Engineer: The target is an archaeal AsnC family transcriptional regulator: MAKISAFLLIQTEVGSERNVYGRLSQIEEVDFLYELFGEWDIIAKVDVESVEALDGFISDNVRTINGVKLTSTVIISR

The starting design is an 86-residue minibinder: SNGVVTLTIRRSFKIKDENGEEVEGEMEINLEIPEEKYTEKKRLKIIKKAKKIMDKFGEKGLAEELSDKDKKELAKALKELMKLAQ

Backbone model:
Amino acid sequence: MAKISAFLLIQTEVGSERNVYGRLSQIEEVDFLYELFGEWDIIAKVDVESVEALDGFISDNVRTINGVKLTSTVIISR
Amino acid sequence: SNGVVTLTIRRSFKIKDENGEEVEGEMEINLEIPEEKYTEKKRLKIIKKAKKIMDKFGEKGLAEELSDKDKKELAKALKELMKLAQ
Repeated sequence: MAKISAFLLIQTEVGSERNVYGRLSQIEEVDFLYELFGEWDIIAKVDVESVEALDGFISDNVRTINGVKLTSTVIISR
Repeated sequence: SNGVVTLTIRRSFKIKDENGEEVEGEMEINLEIPEEKYTEKKRLKIIKKAKKIMDKFGEKGLAEELSDKDKKELAKALKELMKLAQ
């Protein structure tokens, strides 16, 4: 059972939106994925067990995707 | 140190669980901001807007009650917030 929900706003390089979206859509931890229409940004919801797991997920699975520029997160924990 | 500043805003909320008992949760927003763009004026604008996001989405998020529409609205609010950081 996941203890942390995070929303990742992923800023992509021009023209990389489809590649980044496609890669994210194949990741099991991603619960919700949405392209901001007419924009180069994607929101992903991920559920992970800890903040440390979130940091690892971002570094290993998101920032490694060609075309990712900046990430911002909203972390919700209880 | 790598040309990016991370601005972190945290806020605690009290919500009710399924038994009606109060539990405390936290919403944390982390923004990556290019260092050359980071100013006190910009920081204050970002904090103000981040607090509005937390006011609007904090309790529903902690209760796991964000609809798909809510998630899309959160995404758009975060994008507006990131535009302030650029």

Where do they meet?

Analyst: The binder's second strand pairs with the target's strand at T73, I75 and S77, while binder E32 forms a salt bridge with target R63. Its helices cover the target's sheet, including F7, L9, Y34, L36, I43 and I76. All structures and binding changes here are computed, not measured.

Engineer: What comes of K to L at position 49, in the first helix, with A to P at position 75, in the second?

Analyst: The pair outperforms the start in silico and is carried forward. Position 49 has no stable target contact either way. Proline leans on target Y34 where alanine met I43, and contacts shift elsewhere, so neither mutation can take sole credit.

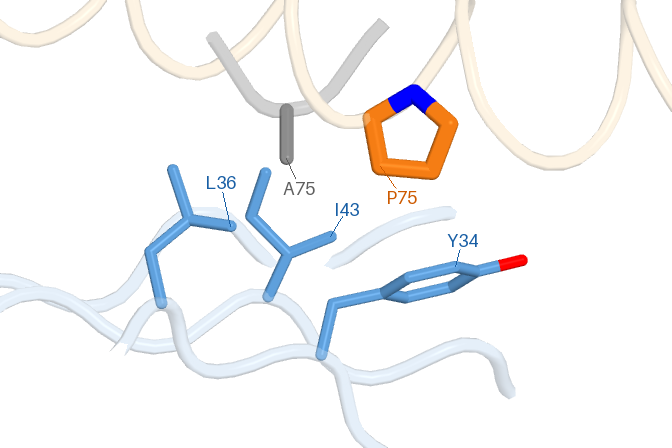
A to P at position 75, with the old side chain gray, the new one orange, and target Y34, L36 and I43 blue. Here and below, any dashes link polar atoms that lie close in one sampled model; the text follows the consensus of the predictions, so the two can differ.

Engineer: And E to F at position 32, M to F at position 82, and Q to D at position 86?

Analyst: They are expected to reduce affinity sharply. Binder F32 loses the salt bridge to target R63 and the hydrogen bond to T71. In the second helix, F82 keeps target L9 but trades I10, D41 and I43 for Q11. The terminal residue's hydrogen bond moves from target D41 to Q11.

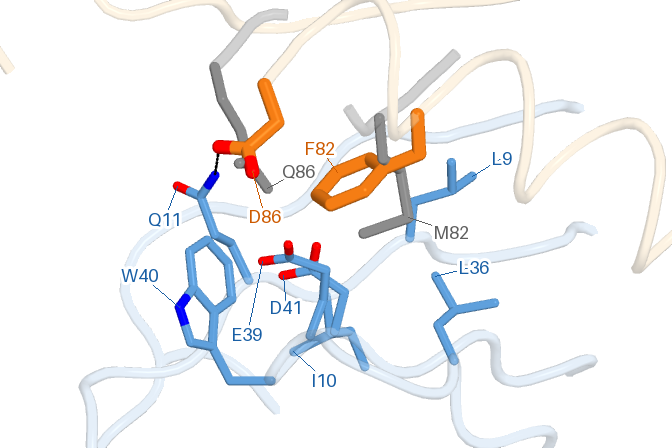
M to F at position 82 and Q to D at position 86, near target L9, Q11 and D41.

Engineer: What about A to L at position 63, in the first helix?

Analyst: It is predicted to be harmless but no help, and is not kept. Alanine only grazes target R78, and leucine finds no lasting partner.

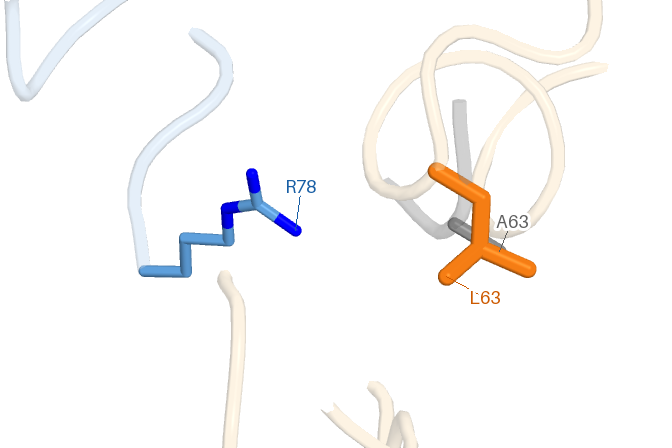
A to L at position 63, beside target R78.

Engineer: How about L to T at position 31, L to P at position 62, and A to Q at position 63?

Analyst: This step underperforms badly in silico, with no reliable placement on the target. Binder L31, on the pairing strand, had brushed target L9 and S72, while L62 lay against target I76 and hydrogen-bonded to R78. Proline may distort the first helix, but its effect is not isolated.

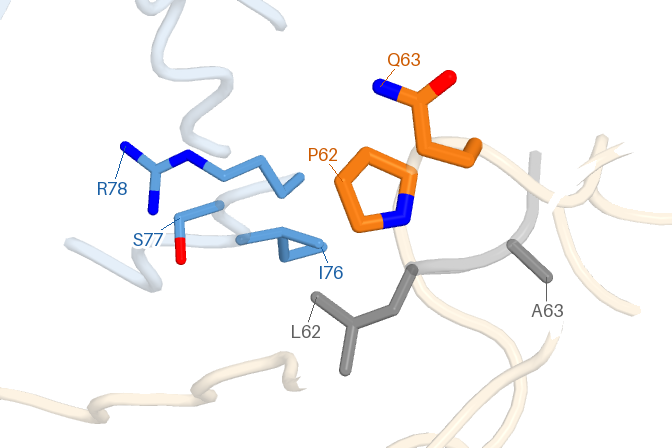
L to P at position 62 and A to Q at position 63, near target I76, S77 and R78.

Engineer: And L to Y at position 31 with L to F at position 74?

Analyst: A large loss of affinity is expected. Binder Y31 only skims target S72, while F74, in the second helix, keeps target F7 and adds I76. The binder shifts, and its E32 leaves target L70, suggesting the larger rings fit poorly.

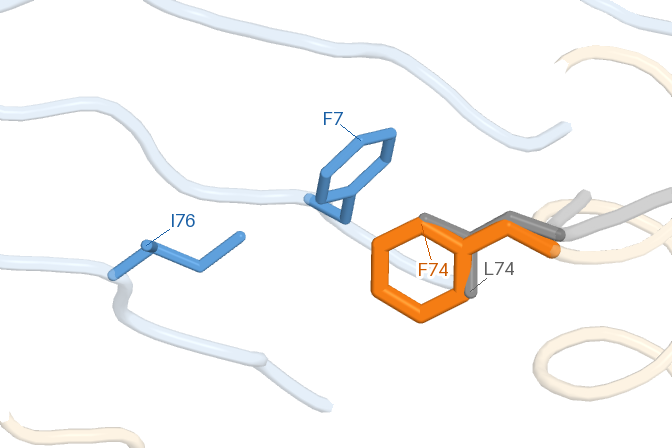
L to F at position 74, beside target F7 and I76.

Engineer: What does A to R at position 63 do?

Analyst: Predicted affinity is about the same, so alanine stays. Like leucine, arginine makes no consistent target contact, which suggests this side chain contributes little.

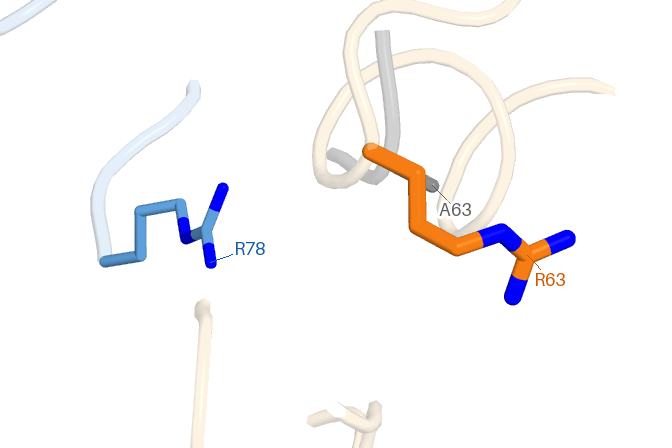
A to R at position 63, beside target R78.

Engineer: What about E to L at position 24, K to G at position 79, and Q to D at position 86?

Analyst: Together they are neutral in silico and are not kept. Position 24, on the pairing strand, still grazes target R78, and D86 hydrogen-bonds to target Q11 instead of D41. In the second helix, glycine removes the salt bridge to target E39, hinting that it is dispensable.

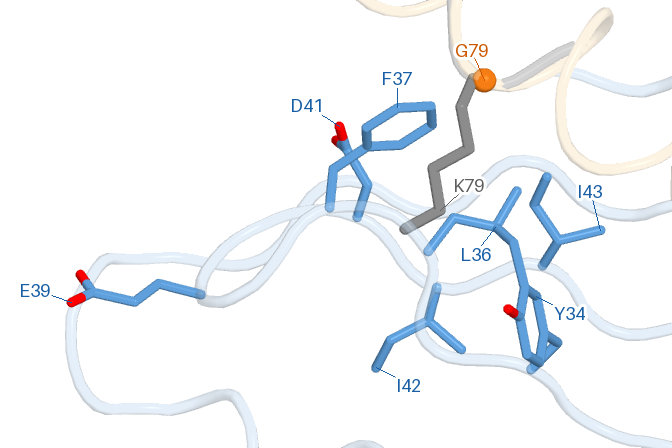
K to G at position 79, near target L36, E39 and I43.

Engineer: And P to K at position 34 with M to F at position 82?

Analyst: The pair is predicted to be very harmful. Lysine loses proline's contact with target L70. Binder F82 again gives up target I10, D41 and I43, and Q86 loses its hydrogen bond to target D41. Flexible methionine may fit where a rigid ring cannot, though either mutation could be responsible.

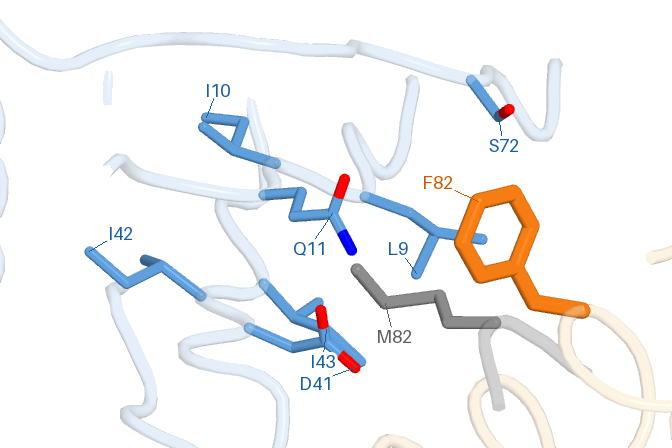
M to F at position 82, near target L9, I10, D41, I43 and S72.

Engineer: How about E to Q at position 24, E to L at position 28, and L to Y at position 78?

Analyst: They heavily underperform in silico, leaving no trustworthy complex. Binder E28 had paired with target I75, and L78, in the second helix, had rested on target F7 and L9. Tyrosine may be too bulky and polar there, but it is one change of three.

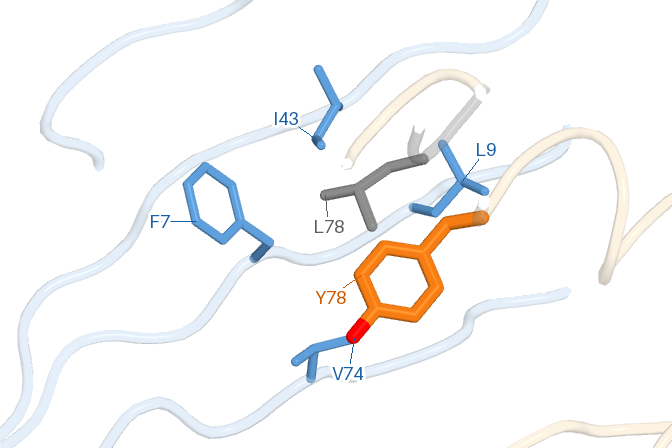
L to Y at position 78, near target F7, L9, I43 and V74.

Engineer: What of E to Y at position 32, L to V at position 78, and Q to L at position 86?

Analyst: Affinity is expected to fall steeply, and the binder's placement is uncertain. Tyrosine lacks the charge that paired with target R63, valine may fall short of target F7 and L9, and leucine's side chain cannot hydrogen-bond to target D41.

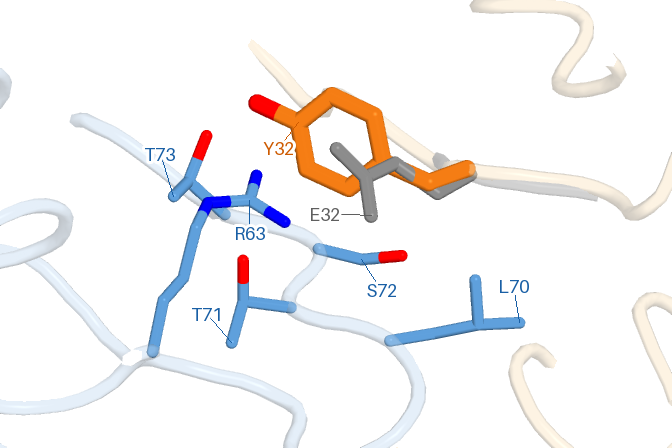
E to Y at position 32, overlaid on the earlier pose, near target R63, L70 and T71.

Engineer: And G to S at position 25, E to M at position 32, and K to N at position 79?

Analyst: This step is predicted to be strongly harmful. Binder S25 remains peripheral, M32 holds none of glutamate's contacts, and N79 loses the bridge to target E39. Binder E26 also loses its backbone bond to target S77, suggesting looser strand pairing.

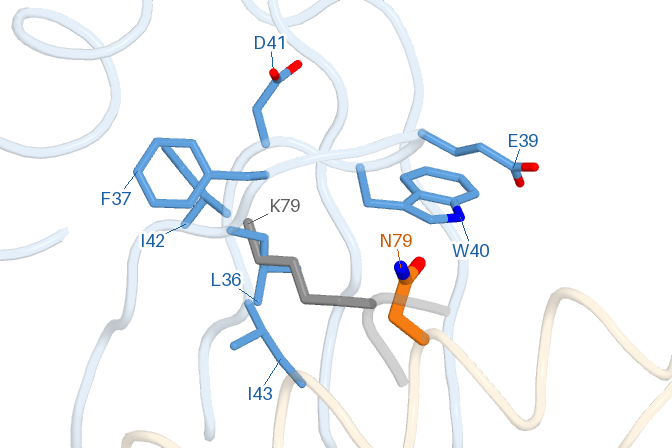
K to N at position 79, near target F37, E39 and W40.

Engineer: What does E to D at position 32 do alone?

Analyst: It greatly underperforms the best design so far in silico. Aspartate keeps the salt bridge to target R63 and the backbone bond to S72, but loses the packing against L70 and T71 and the hydrogen bond to T71's backbone. It is one carbon shorter, so charge without reach appears insufficient.

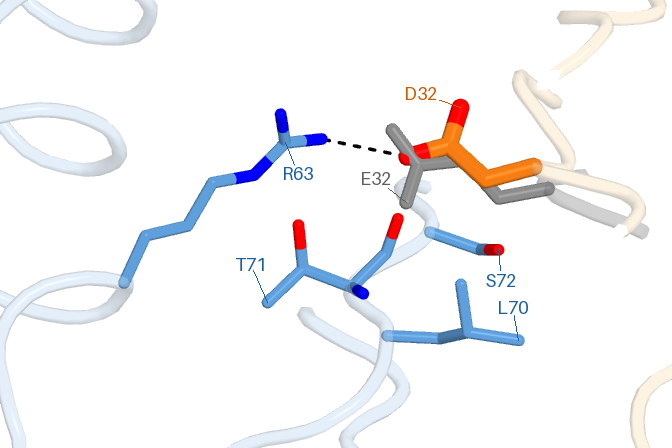
E to D at position 32, near target R63, L70, T71 and S72.

Engineer: And K to E at position 79?

Analyst: The charge reversal is predicted to be harmless, without a gain, so lysine stays. Glutamate gives up the bridge to target E39 and rests on L36, further evidence that the bridge matters little.

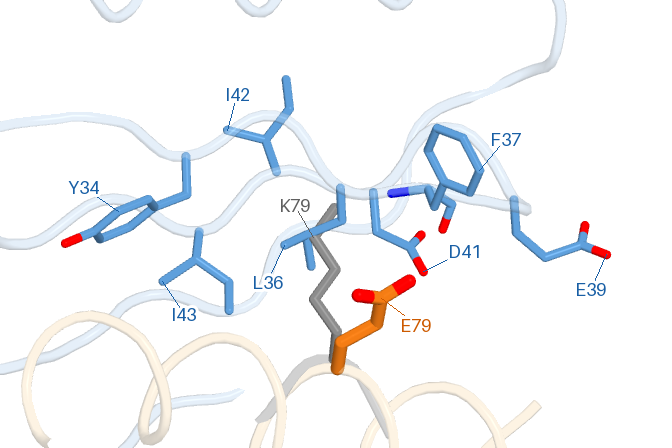
K to E at position 79, near target L36 and E39.

Engineer: How about L to D at position 31?

Analyst: It is expected to reduce affinity drastically, and no dependable pose emerges. Leucine's faint contacts with target L9 and S72 do not explain that. It may support the binder's own core, where a charge would be costly.

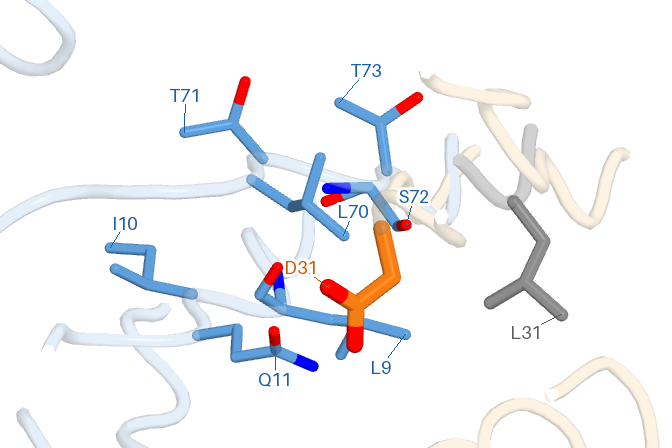
L to D at position 31, overlaid on the earlier pose, near target L9 and S72.

Engineer: What about E to L at position 28, I to F at position 29, and P to V at position 34?

Analyst: The prediction is severe harm, with no convincing bound arrangement. The original residues met target I75, V74 and L70, respectively. These mutations may upset the pairing strand's fit, but their effects cannot be separated.

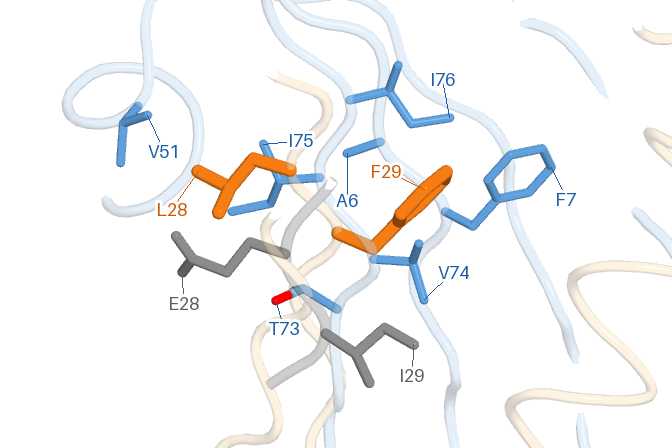
E to L at position 28 and I to F at position 29, overlaid on the earlier pose, near target V74 and I75.

Engineer: And G to I at position 61, in the first helix?

Analyst: This mutation is expected to enhance affinity and gives the best design so far. Glycine hardly reached target I76, whereas isoleucine sits against it, probably burying hydrophobic surface that glycine left open.

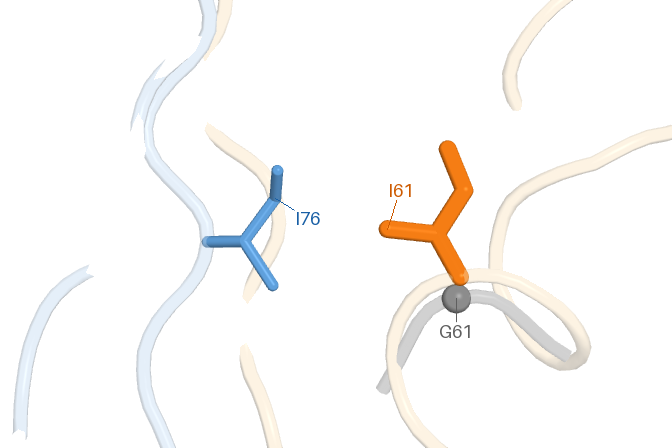
G to I at position 61, beside target I76.

Engineer: What comes of I to L at position 61, P to I at position 75, and K to A at position 79?

Analyst: Together they are predicted to be helpful, and all are carried forward. Binder L61 keeps target I76 and adds F7. Binder I75 reaches target F7 and I43 as well as Y34. Position 79, already resting on target L36 in the preceding design, stays there as alanine. Broader hydrophobic packing and a helix relieved of proline are plausible reasons, though no mutation is isolated.

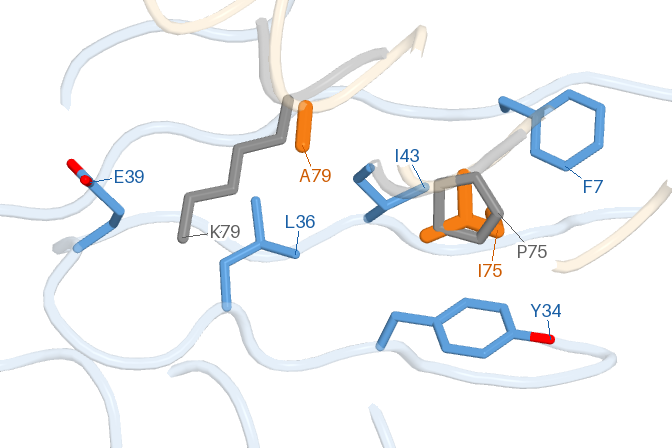
K to A at position 79 and P to I at position 75, near target F7, Y34, L36 and I43.

Engineer: How about E to Y at position 24 with E to L at position 28?

Analyst: The pair underperforms in silico. Position 24 still skims target R78, and position 28 retains its packing and backbone pairing with target I75, so the contacts leave the loss unexplained.

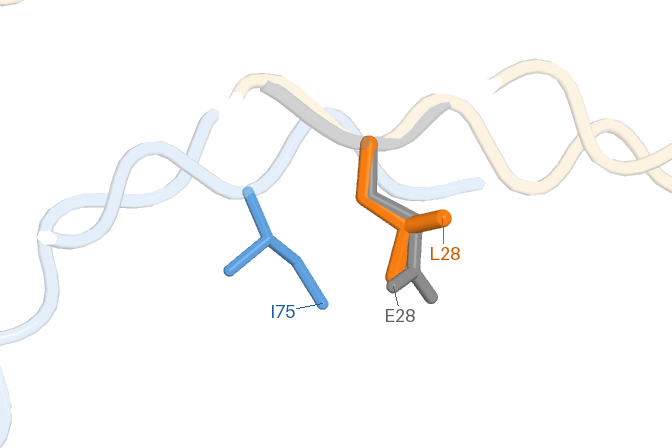
E to L at position 28, beside target I75.

Engineer: And E to D at position 24, E to D at position 32, and I to V at position 75?

Analyst: Expected affinity drops considerably. Binder V75 keeps target F7, Y34 and I43, but neither aspartate holds a stable contact, and binder N30 loses its hydrogen bonds to target T73. Binder D32 is the likeliest cause, given its predicted harm alone.

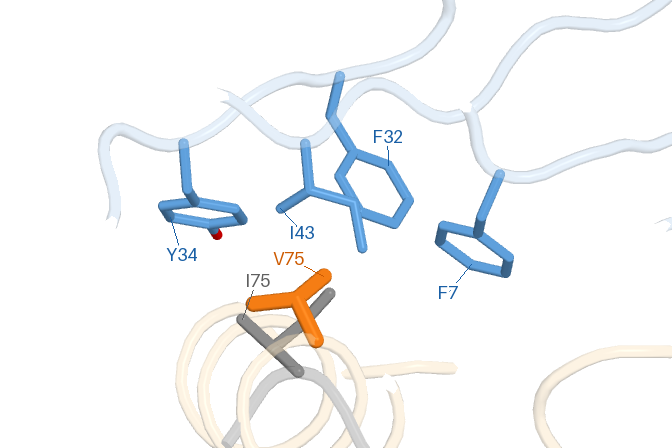
I to V at position 75, near target F7, Y34 and I43.

Engineer: Which design is best overall?

Analyst: The one with K to L at position 49, G to L at position 61, A to I at position 75, and K to A at position 79. It far outperforms the start in silico, with a confidently predicted interface.

Its sequence is: SNGVVTLTIRRSFKIKDENGEEVEGEMEINLEIPEEKYTEKKRLKIIKLAKKIMDKFGEKLLAEELSDKDKKELIKALAELMKLAQ

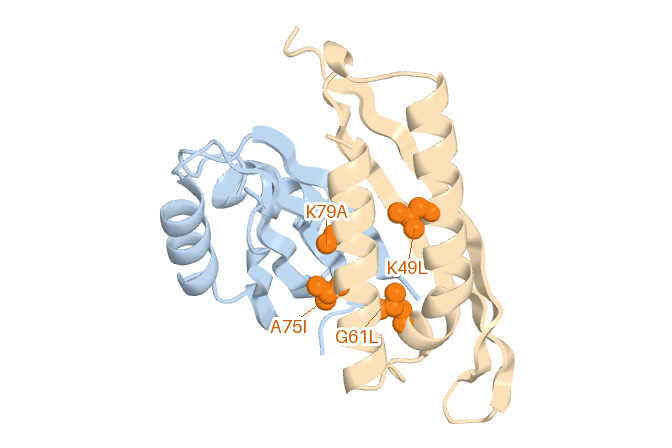
The final complex, with the target pale blue, the binder pale orange, and side chains that differ from the start as orange spheres.

Engineer: So what does this target want from a binder?

Analyst: The predictions favor a strand whose positions 26, 28 and 30 pair with target S77, I75 and T73, with hydrophobic side chains at 27 and 29 against target V74. They favor glutamate at binder position 32, with the charge for target R63 and the length for L70 and T71.

Over the sheet, they favor aliphatic side chains: binder L61 on target F7 and I76, and binder I75 on target F7, Y34 and I43. Binder L62, L74, L78 and M82 complete that surface, though they change only alongside other mutations. Position 63 tolerates leucine or arginine, and position 79 needs no positive charge.

They argue against shortening or neutralizing binder E32 and against replacing L31 with aspartate. With less certainty, because the mutations come in groups, they also disfavor proline at 62, leucine at 28, replacing P34, and aromatic rings at binder positions 29, 31, 74, 78 and 82.